# Mutations in an antibody Fv designed against the Cro/Cl protein

The target is the Cro/Cl protein: MAETLRTHRERAKLTQKEVAEMIGVTPNTINNWEKDSSNLKDFYTKKFMEIYKVTYDDIFLGKEHRISVPLLNKHAS

The starting Fv, with VH and VL each numbered sequentially: VH: QVQLVQSGAEVKKPGASVKVSCKAFGYTSTRYFMHWVRQAPGQGLEWVGWIFDYFGLPNYAQKFQGRVTMTRDTSISTAYMELSRLRSDDTAVYYCARADSDPGIIDIWGQGTMVTVSS VL: DIQMTQSPSSVSASVGDRVTIACRASESIENYLNWYQQRPGKAPQLLIYAASSLQSGVPSRFSGSGSGTDFTLTINSLQPEDFATYYCQQGLHLPKTFGGGTKLEIK

Predicted complex (target, then binder):
């Protein structure tokens, strides 16, 4: 099943800083891609595949679900 | 007392290989990147690559791809750089250097290993 | 590969002078710029990381500034022990790259 970049990193027991160094980007870039990988270029996807030892189909590319303080009120008309 | 101690000077013929060692003292973590940087006589610094000790993953500058191999032995806290098919322009001091607390910051350097390649 | 251009390649100055060394990256490296000092016959030593942060034990007469592509190292009140070669190095992109160096000579 496809899993997020964050999940793959945590399973590999790597920090965002370590992955950033391996790829040659900033830790903030790794953090942003983990939150939203929708526009991740193939070049970087292949680097993640190599580092995490996974296939393209194992990586979820999209917005990570976020837990926020939801507006629990629904408007009824 | 964090120190990197490198193997001794080497004199090689063109076409040979050299393997330089770099032993770490006073550091117990495997979560560091060991960089290798060389300096030809009278010249500037040139990055050769790194190996991430925890993961055993190397990264090499394109110029050295196919001729360099970086390895480590975590049981003796030692990293290695092997450069094959040596040429006279590989004559340089080879440094190991590592990031101690932040993987992007190189702050600890070995003493250097002179490798001389003479025809 | 990111080209790191250092200027000047050498500079002569007197004890007490203020010296400025420039470093330019061929594309943005944000603040991921390090400065090293190398005394003759010695390994390089880190002076400044993250463009402007002094490494522990480095005298306050050294300072760094800049972001993006243009960076400077400044030595205020030059001392005899500052006679050395200085290198900038970008720490963001792979491969890591160094500037060509600036040799600081005492008049």
């Amino acid at each position: 099943m496809a899993e997020t970049l964050r999940t793959h990193r945590e399973r590999a027991k790597l920090t965002q800083k370590e992955v950033a160094e391996m790829i040659g980007v900033t830790p903030n870039t790794i953090n942003n891609w983990e939150k939203d990988s929708s526009n991740l270029k193939d070049f970087y996807t292949k680097k993640f595949m190599e580092i995490y030892k996974v296939t393209y189909d194992d990586i979820f590319l999209g917005k990570e679900h976020r837990i926020s303080v939801p507006l629990l009120n629904k408007h009824a008309s | 007392q964090v120190q990197l101690v490198q193997s001794g000077a080497e004199v090689k013929k063109p076409g040979a290989s050299v393997k330089v060692s770099c032993k770490a003292f006073g550091y117990t973590s495997t979560r560091y990147f060991m960089h290798w940087v060389r300096q030809a006589p009278g010249q500037g610094l040139e990055w050769v690559g790194w190996i991430f000790d925890y993961f055993g993953l190397p990264n090499y500058a394109q110029k050295f791809q196919g001729r360099v191999t970086m390895t480590r032995d975590t049981s003796i806290s030692t990293a290695y750089m092997e450069l094959s098919r040596l040429r006279s322009d590989d004559t340089a001091v080879y440094y190991c250097a590592r990031a101690d607390s932040d993987p992007g910051i190189i702050d600890i350097w070995g003493q250097g290993t002179m490798v001389t390649v003479s025809s | 590969d990111i080209q790191m251009t250092q200027s000047p390649s050498s500079v002569s100055a007197s004890v007490g002078d203020r010296v400025t060394i420039a470093c330019r990256a061929s594309e943005s490296i944000e603040n991921y710029l390090n400065w090293y000092q190398q005394r003759p016959g010695k390994a390089p030593q880190l002076l400044i990381y993250a463009a402007s942060s002094l490494q522990s034990g480095v005298p306050s007469r050294f300072s760094g500034s800049g972001s993006g592509t243009d960076f400077t190292l400044t030595i205020n009140s030059l001392q005899p022990e500052d006679f050395a070669t200085y290198y900038c190095q970008q720490g963001l992109h792979l491969p890591k790259t160094f500037g060509g160096g600036t040799k600081l000579e005492i008049k």

All structures and binding outcomes here are computed predictions, with nothing measured at the bench.

Trial 1. Mutating F to I at VH position 52 and L to Y at VL position 92 sharply decreases predicted affinity. In the starting design, VH F52 rests against target L14, E18 and M22, while VL L92 covers target V25 and T26. The variant cannot be placed reliably, so lost aromatic packing and crowding by the tyrosine both remain possible causes.

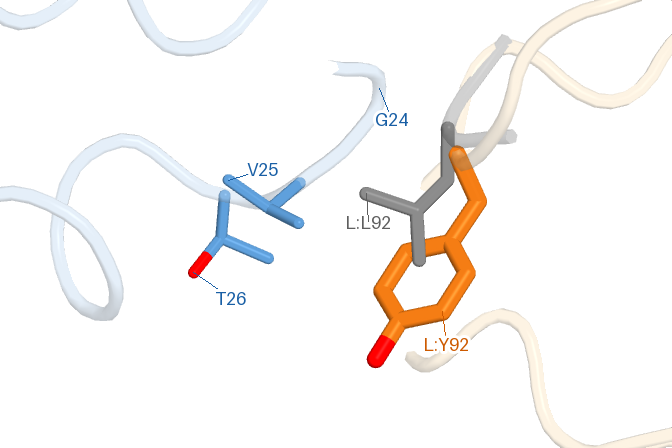
L to Y at VL position 92, overlaid on the earlier pose, with the old side chain gray, the new one orange and target G24, V25 and T26 blue. The close-ups each come from a single predicted structure, whose polar contacts are dashed; the text follows the consensus of the predictions, so the two can differ.

Trial 2. With P to H at VH position 103 and H to F at VL position 93, the Fv is predicted to bind more tightly than the start. The proline's packing against target K17 and E21 disappears, and VL 93 only grazes target G24 before and after. Elsewhere, VH F55 reaches target A12 and VH W50 loses its hydrogen bond to target E21. These shifts do not clearly explain the gain, and neither mutation can take sole credit. Both enter the running best.

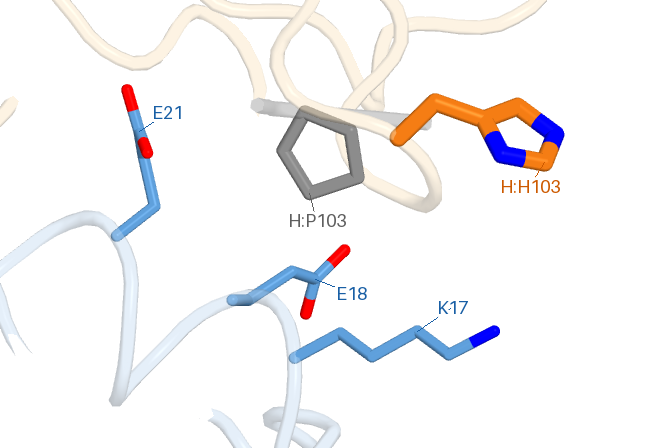
P to H at VH position 103, beside target K17, E18 and E21.

Trial 3. K to Y at VL position 96 is strongly disfavored by the calculation. The lysine forms a salt bridge with target E21, and the variant has no dependable binding pose. A neutral, bulky ring probably leaves that carboxylate without its charge partner.

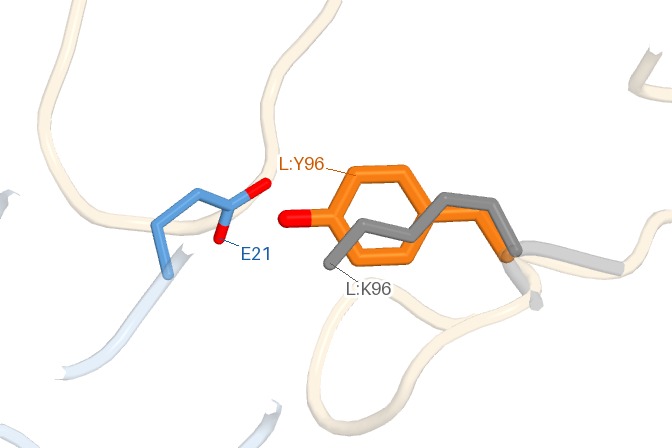
K to Y at VL position 96, overlaid on the earlier pose, with target E21.

Trial 4. L to Y at VL position 94 has a large negative predicted effect. Leucine lies against target G24; tyrosine spreads over target E21, I23 and G24 and hydrogen bonds to the E21 backbone, while VH F55 loses target A12. The richer local contacts do not account for the result, though fitting a larger ring against the target backbone may strain the interface.

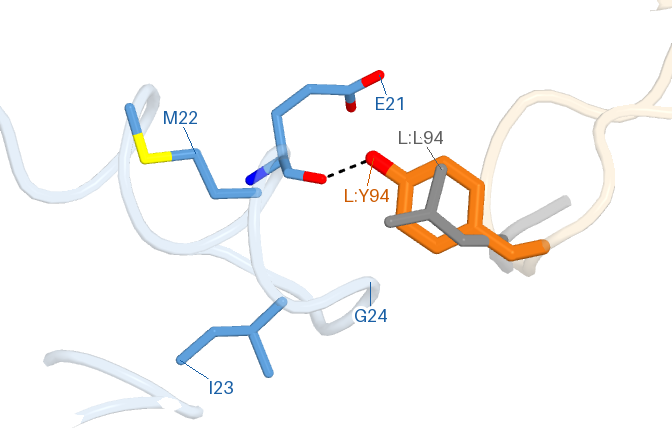
L to Y at VL position 94, beside target E21, M22, I23 and G24.

Trial 5. S to T at VL position 52 increases predicted affinity and joins the running best. Neither side chain makes a persistent target contact from this site in CDR-L2, so the contacts offer no explanation.

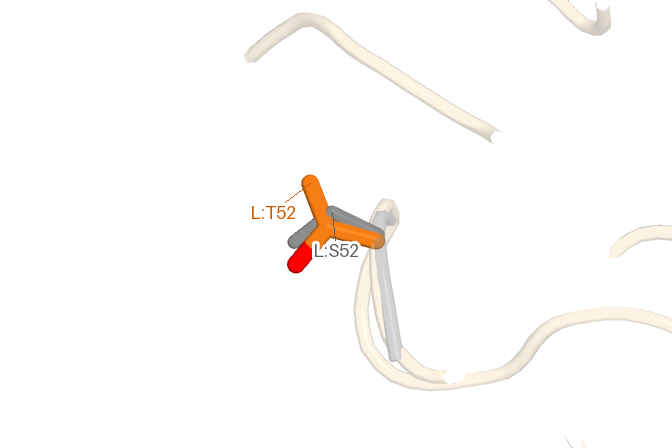
S to T at VL position 52, with no target residue near enough to draw.

Trial 6. Y to L at VH position 54 is expected to reduce affinity. This CDR-H2 tyrosine leans on target L14, whereas leucine finds no lasting contact. VH F55 also leaves target I51, and VH S101 loses a hydrogen bond to target E18. Leucine is hydrophobic but seems to lack the necessary reach.

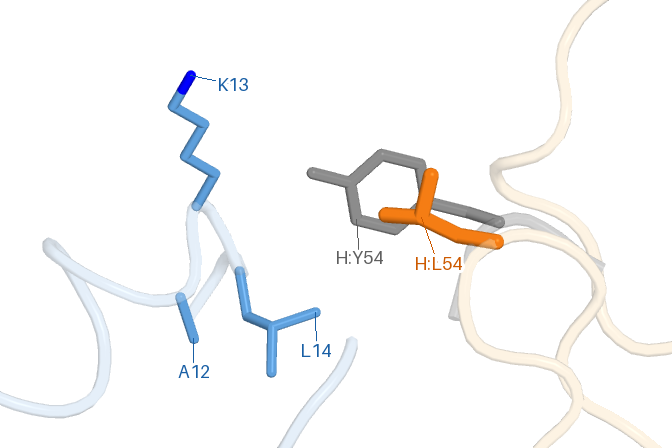
Y to L at VH position 54, near target A12, K13 and L14.

Trial 7. Y to Q at VH position 54 gives an Fv predicted to bind more weakly than the running best. Again the contact with target L14 goes, along with that between VH F55 and target I51. A flexible amide apparently cannot stand in for the ring's broad surface.

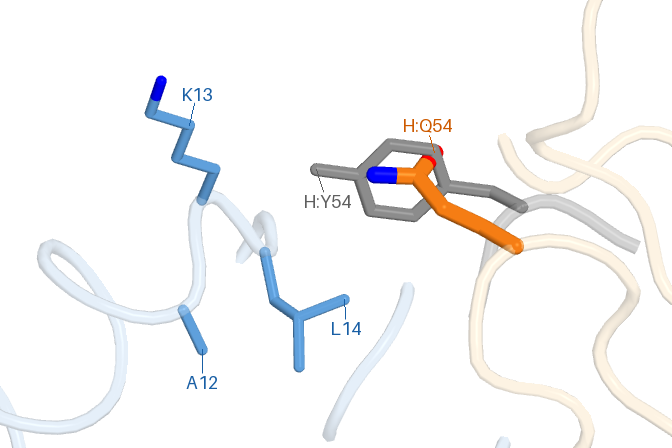
Y to Q at VH position 54, near target A12, K13 and L14.

Trial 8. On mutating R to V at VH position 31, predicted affinity decreases steeply. This CDR-H1 arginine pairs with target E18 in a salt bridge and hydrogen bonds to the backbone of target K13. The variant's pose is uncertain, but a short nonpolar side chain can supply neither interaction, which likely explains the loss.

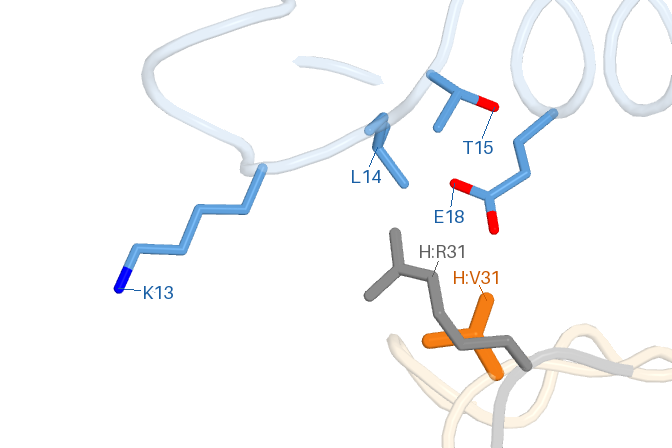
R to V at VH position 31, overlaid on the earlier pose, with target K13, L14, T15 and E18.

Trial 9. W to V at VH position 50 is disfavored by the calculation. The indole sits against target M22, while valine stays out of steady contact. VH F33 picks up target E18, but this appears insufficient to offset the lost cover over the methionine.

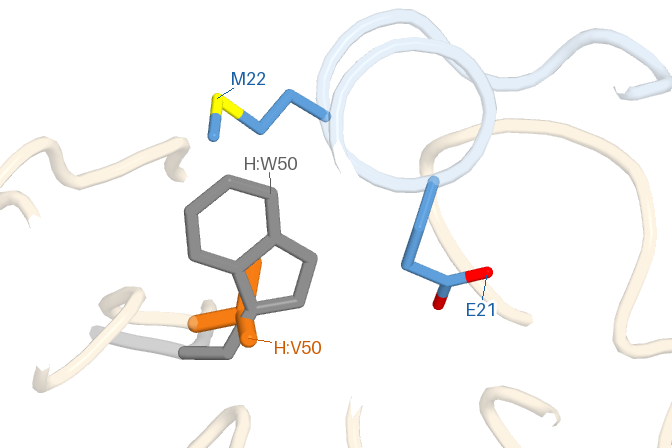
W to V at VH position 50, beside target E21 and M22.

Trial 10. F to I at VH position 55 has a positive predicted effect and is carried into the running best. Phenylalanine touches target A12, L14, M22 and I51, whereas isoleucine keeps only M22. VH S101 also trades its hydrogen bond to target E18 for packing against target K17. The smaller footprint does not itself explain the gain; perhaps a compact side chain lets CDR-H2 settle more comfortably.

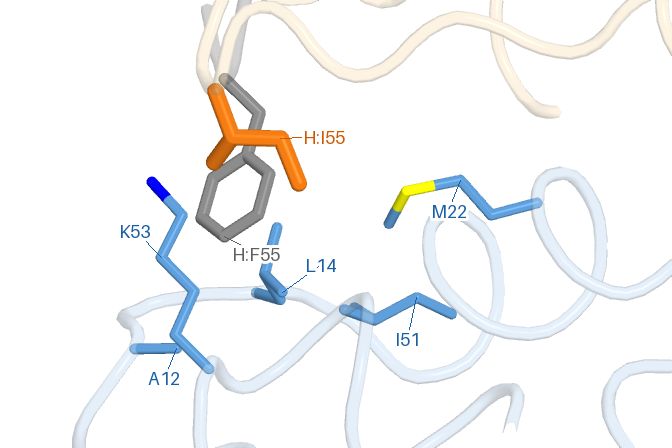
F to I at VH position 55, among target A12, L14, M22, I51 and K53.

Trial 11. Y to R at VH position 54 leaves predicted affinity about the same, so the running best keeps tyrosine. That residue now hydrogen bonds to the backbone of target A12 as well as touching target L14. Arginine bonds instead to the backbone of target K13. Reaching this loop may be what separates both from leucine and glutamine, although those were tested before VH 55 changed.

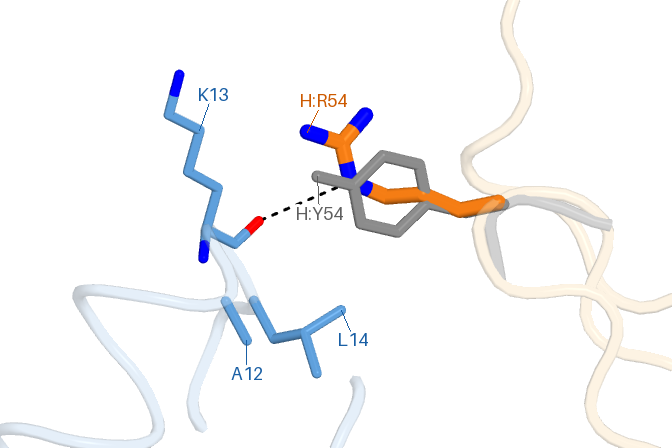
Y to R at VH position 54, near target A12, K13 and L14.

Trial 12. F to S at VH position 33 is expected to reduce affinity greatly. The CDR-H1 ring lies across target E21 and M22, and serine holds neither. VH Y54 also loses its bond to target A12, and VH S101 its contact with target K17. The ring probably helps seat the neighboring loops while covering the target helix.

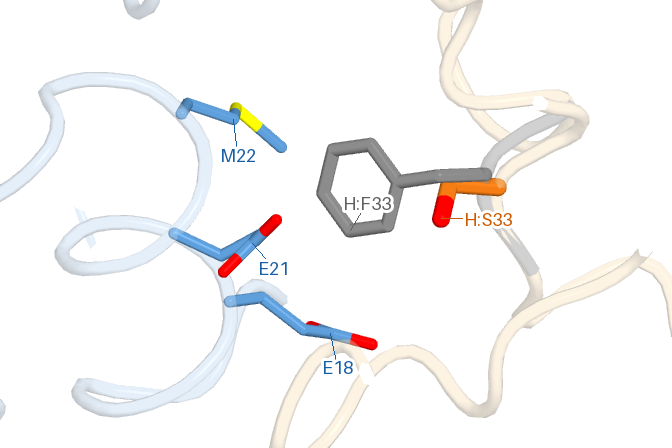
F to S at VH position 33, beside target E18, E21 and M22.

Trial 13. Combining R to Y at VH position 31 with L to N at VL position 94 has a strongly negative predicted effect. The arginine engages target K13 and E18, and the leucine lies along target I23 and G24. No trustworthy pose emerges for the variant. Losing the charge and losing the nonpolar surface could each contribute, but this pair cannot separate them.

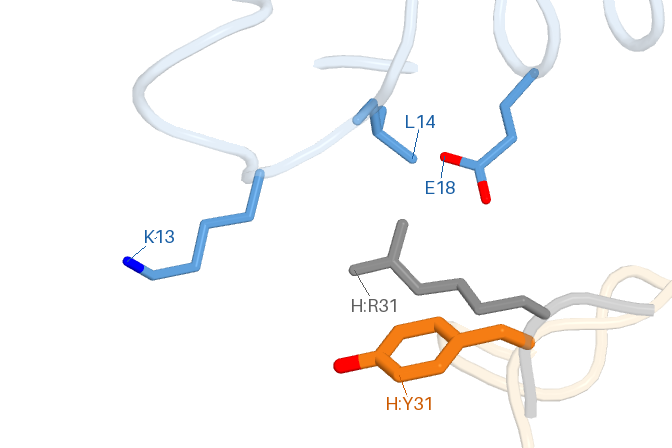
R to Y at VH position 31, overlaid on the earlier pose, with target K13, L14 and E18.

Trial 14. With R to Y at VH position 31 and G to D at VL position 91, the Fv is predicted to bind far more weakly. The pose shifts, and VH Y31 touches target A12 in place of the arginine's bonds to K13 and E18. Where glycine only brushed target E21, VL D91 forms a salt bridge with target K17 but brings negative charge close to E21. Among other rearrangements, VH W50 regains its hydrogen bond to target E21 and VH Y54 loses its bond to target A12. The new interactions seem unable to offset the missing arginine, the repulsion, or both.

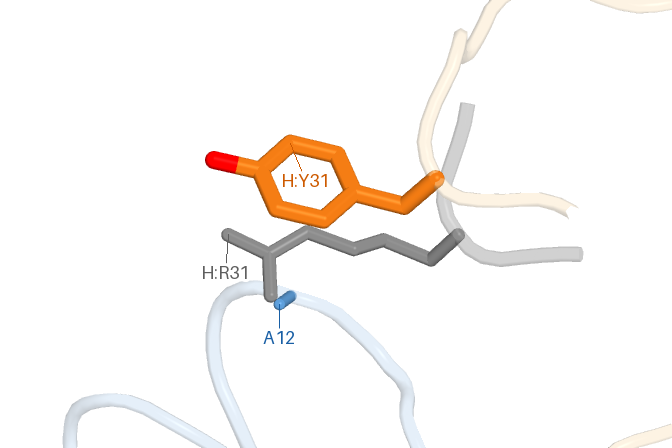
R to Y at VH position 31, with the old binder overlaid on the new pose, near target A12.

Trial 15. R to L at VH position 31 is heavily disfavored by the calculation. No reliable pose is found. Leucine might mimic the arginine's aliphatic stem against target E18, but it cannot provide the salt bridge or the bond to the target K13 backbone. Taken with valine, this points to the guanidinium group as the important part.

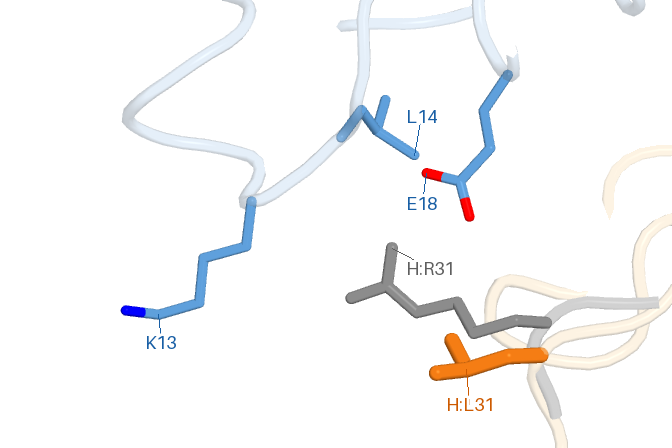
R to L at VH position 31, overlaid on the earlier pose, with target K13, L14 and E18.

Trial 16. F to D at VH position 33 causes a large decrease in predicted affinity. The ring that covers target E21 and M22 is gone, and the variant's placement is unresolved. Repulsion from target E18 and E21 is plausible, though the serine result suggests that removing the ring is damaging enough.

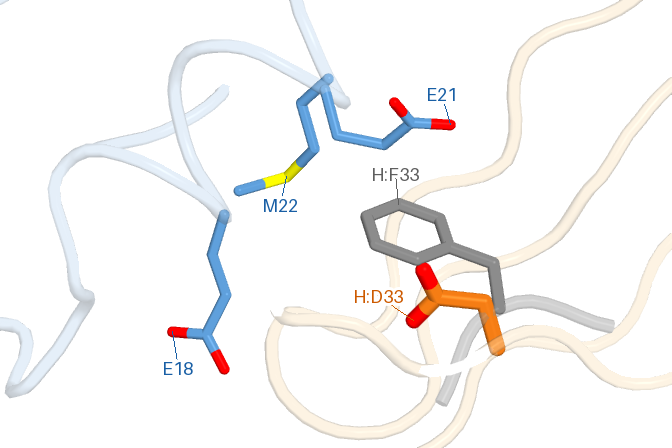
F to D at VH position 33, overlaid on the earlier pose, with target E18, E21 and M22.

Trial 17. D to N at VH position 102 together with G to Y at VL position 91 has an essentially neutral predicted effect, and neither is kept. Before and after, VH 102 only skims target K17 and VL 91 only skims target E21. VH F52 gains target L14, while VH S101 swaps packing against target K17 for a hydrogen bond to E18. Both mutated sites look peripheral here, although opposing effects could be cancelling.

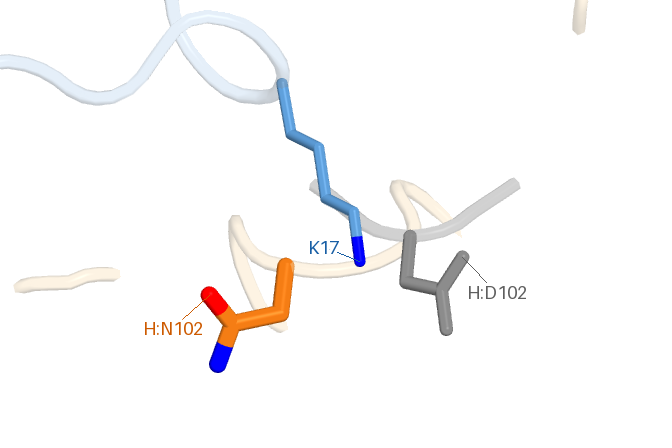
D to N at VH position 102, near target K17.

Trial 18. S to F at VH position 29 with L to I at VH position 57 is expected to reduce affinity. Position 29 has no stable target contact in either form, and both side chains at 57 rest against target E50 and I51. The contacts leave the loss unexplained, and either mutation could be responsible.

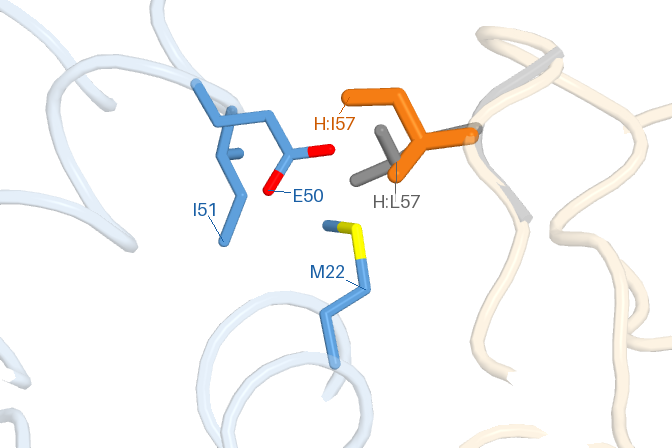
L to I at VH position 57, beside target M22, E50 and I51.

The best design overall is the one from trial 10: VH: QVQLVQSGAEVKKPGASVKVSCKAFGYTSTRYFMHWVRQAPGQGLEWVGWIFDYIGLPNYAQKFQGRVTMTRDTSISTAYMELSRLRSDDTAVYYCARADSDHGIIDIWGQGTMVTVSS VL: DIQMTQSPSSVSASVGDRVTIACRASESIENYLNWYQQRPGKAPQLLIYAATSLQSGVPSRFSGSGSGTDFTLTINSLQPEDFATYYCQQGLFLPKTFGGGTKLEIK

It carries F to I at VH position 55, P to H at VH position 103, S to T at VL position 52 and H to F at VL position 93. It is predicted to bind far more tightly than the start, and its interface is modelled with confidence.

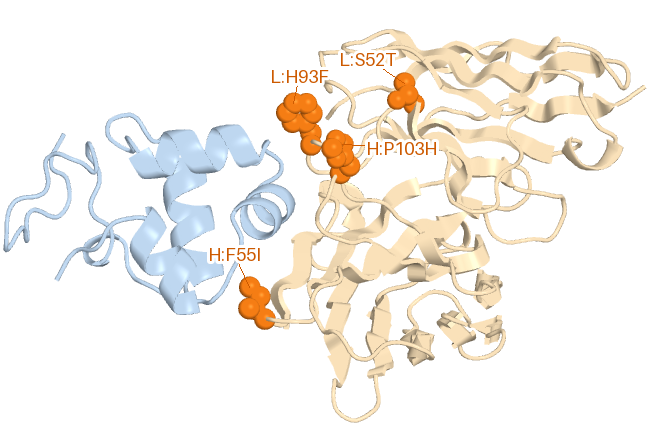
The whole final complex, with the target pale blue, the binder pale orange and side chains that differ from the start as orange spheres.

Against this target, the predictions favor a binder that meets the helical face bearing E18, E21 and M22 with positive charges and aromatic rings. VH R31 pairs with target E18 and bonds to the K13 backbone, while VL K96 pairs with target E21. VH F33 covers target E21 and M22, and VH W50, F52 and I55 complete the nonpolar surround of that methionine. Every tested replacement of VH R31, VH F33 or VL K96 carries a large predicted penalty, and shrinking VH W50 a more moderate one. At VH 55, isoleucine is preferred to phenylalanine.

Around this center, the calculation favors a long hydrogen bond donor, tyrosine or arginine, at VH 54, and leucine over tyrosine at VL 94 against target G24. VH L57 meets target E50 and I51, and VL L92 meets target V25 and T26; like VH F52, they change only in paired mutations, so their individual requirements are less certain. The predictions argue against removing the basic anchors, trimming the rings at VH 33 and 50, and possibly placing an acid near target E21. They also caution against adding bulk merely to make more contacts, since the smaller side chain is favored at both VH 55 and VL 94.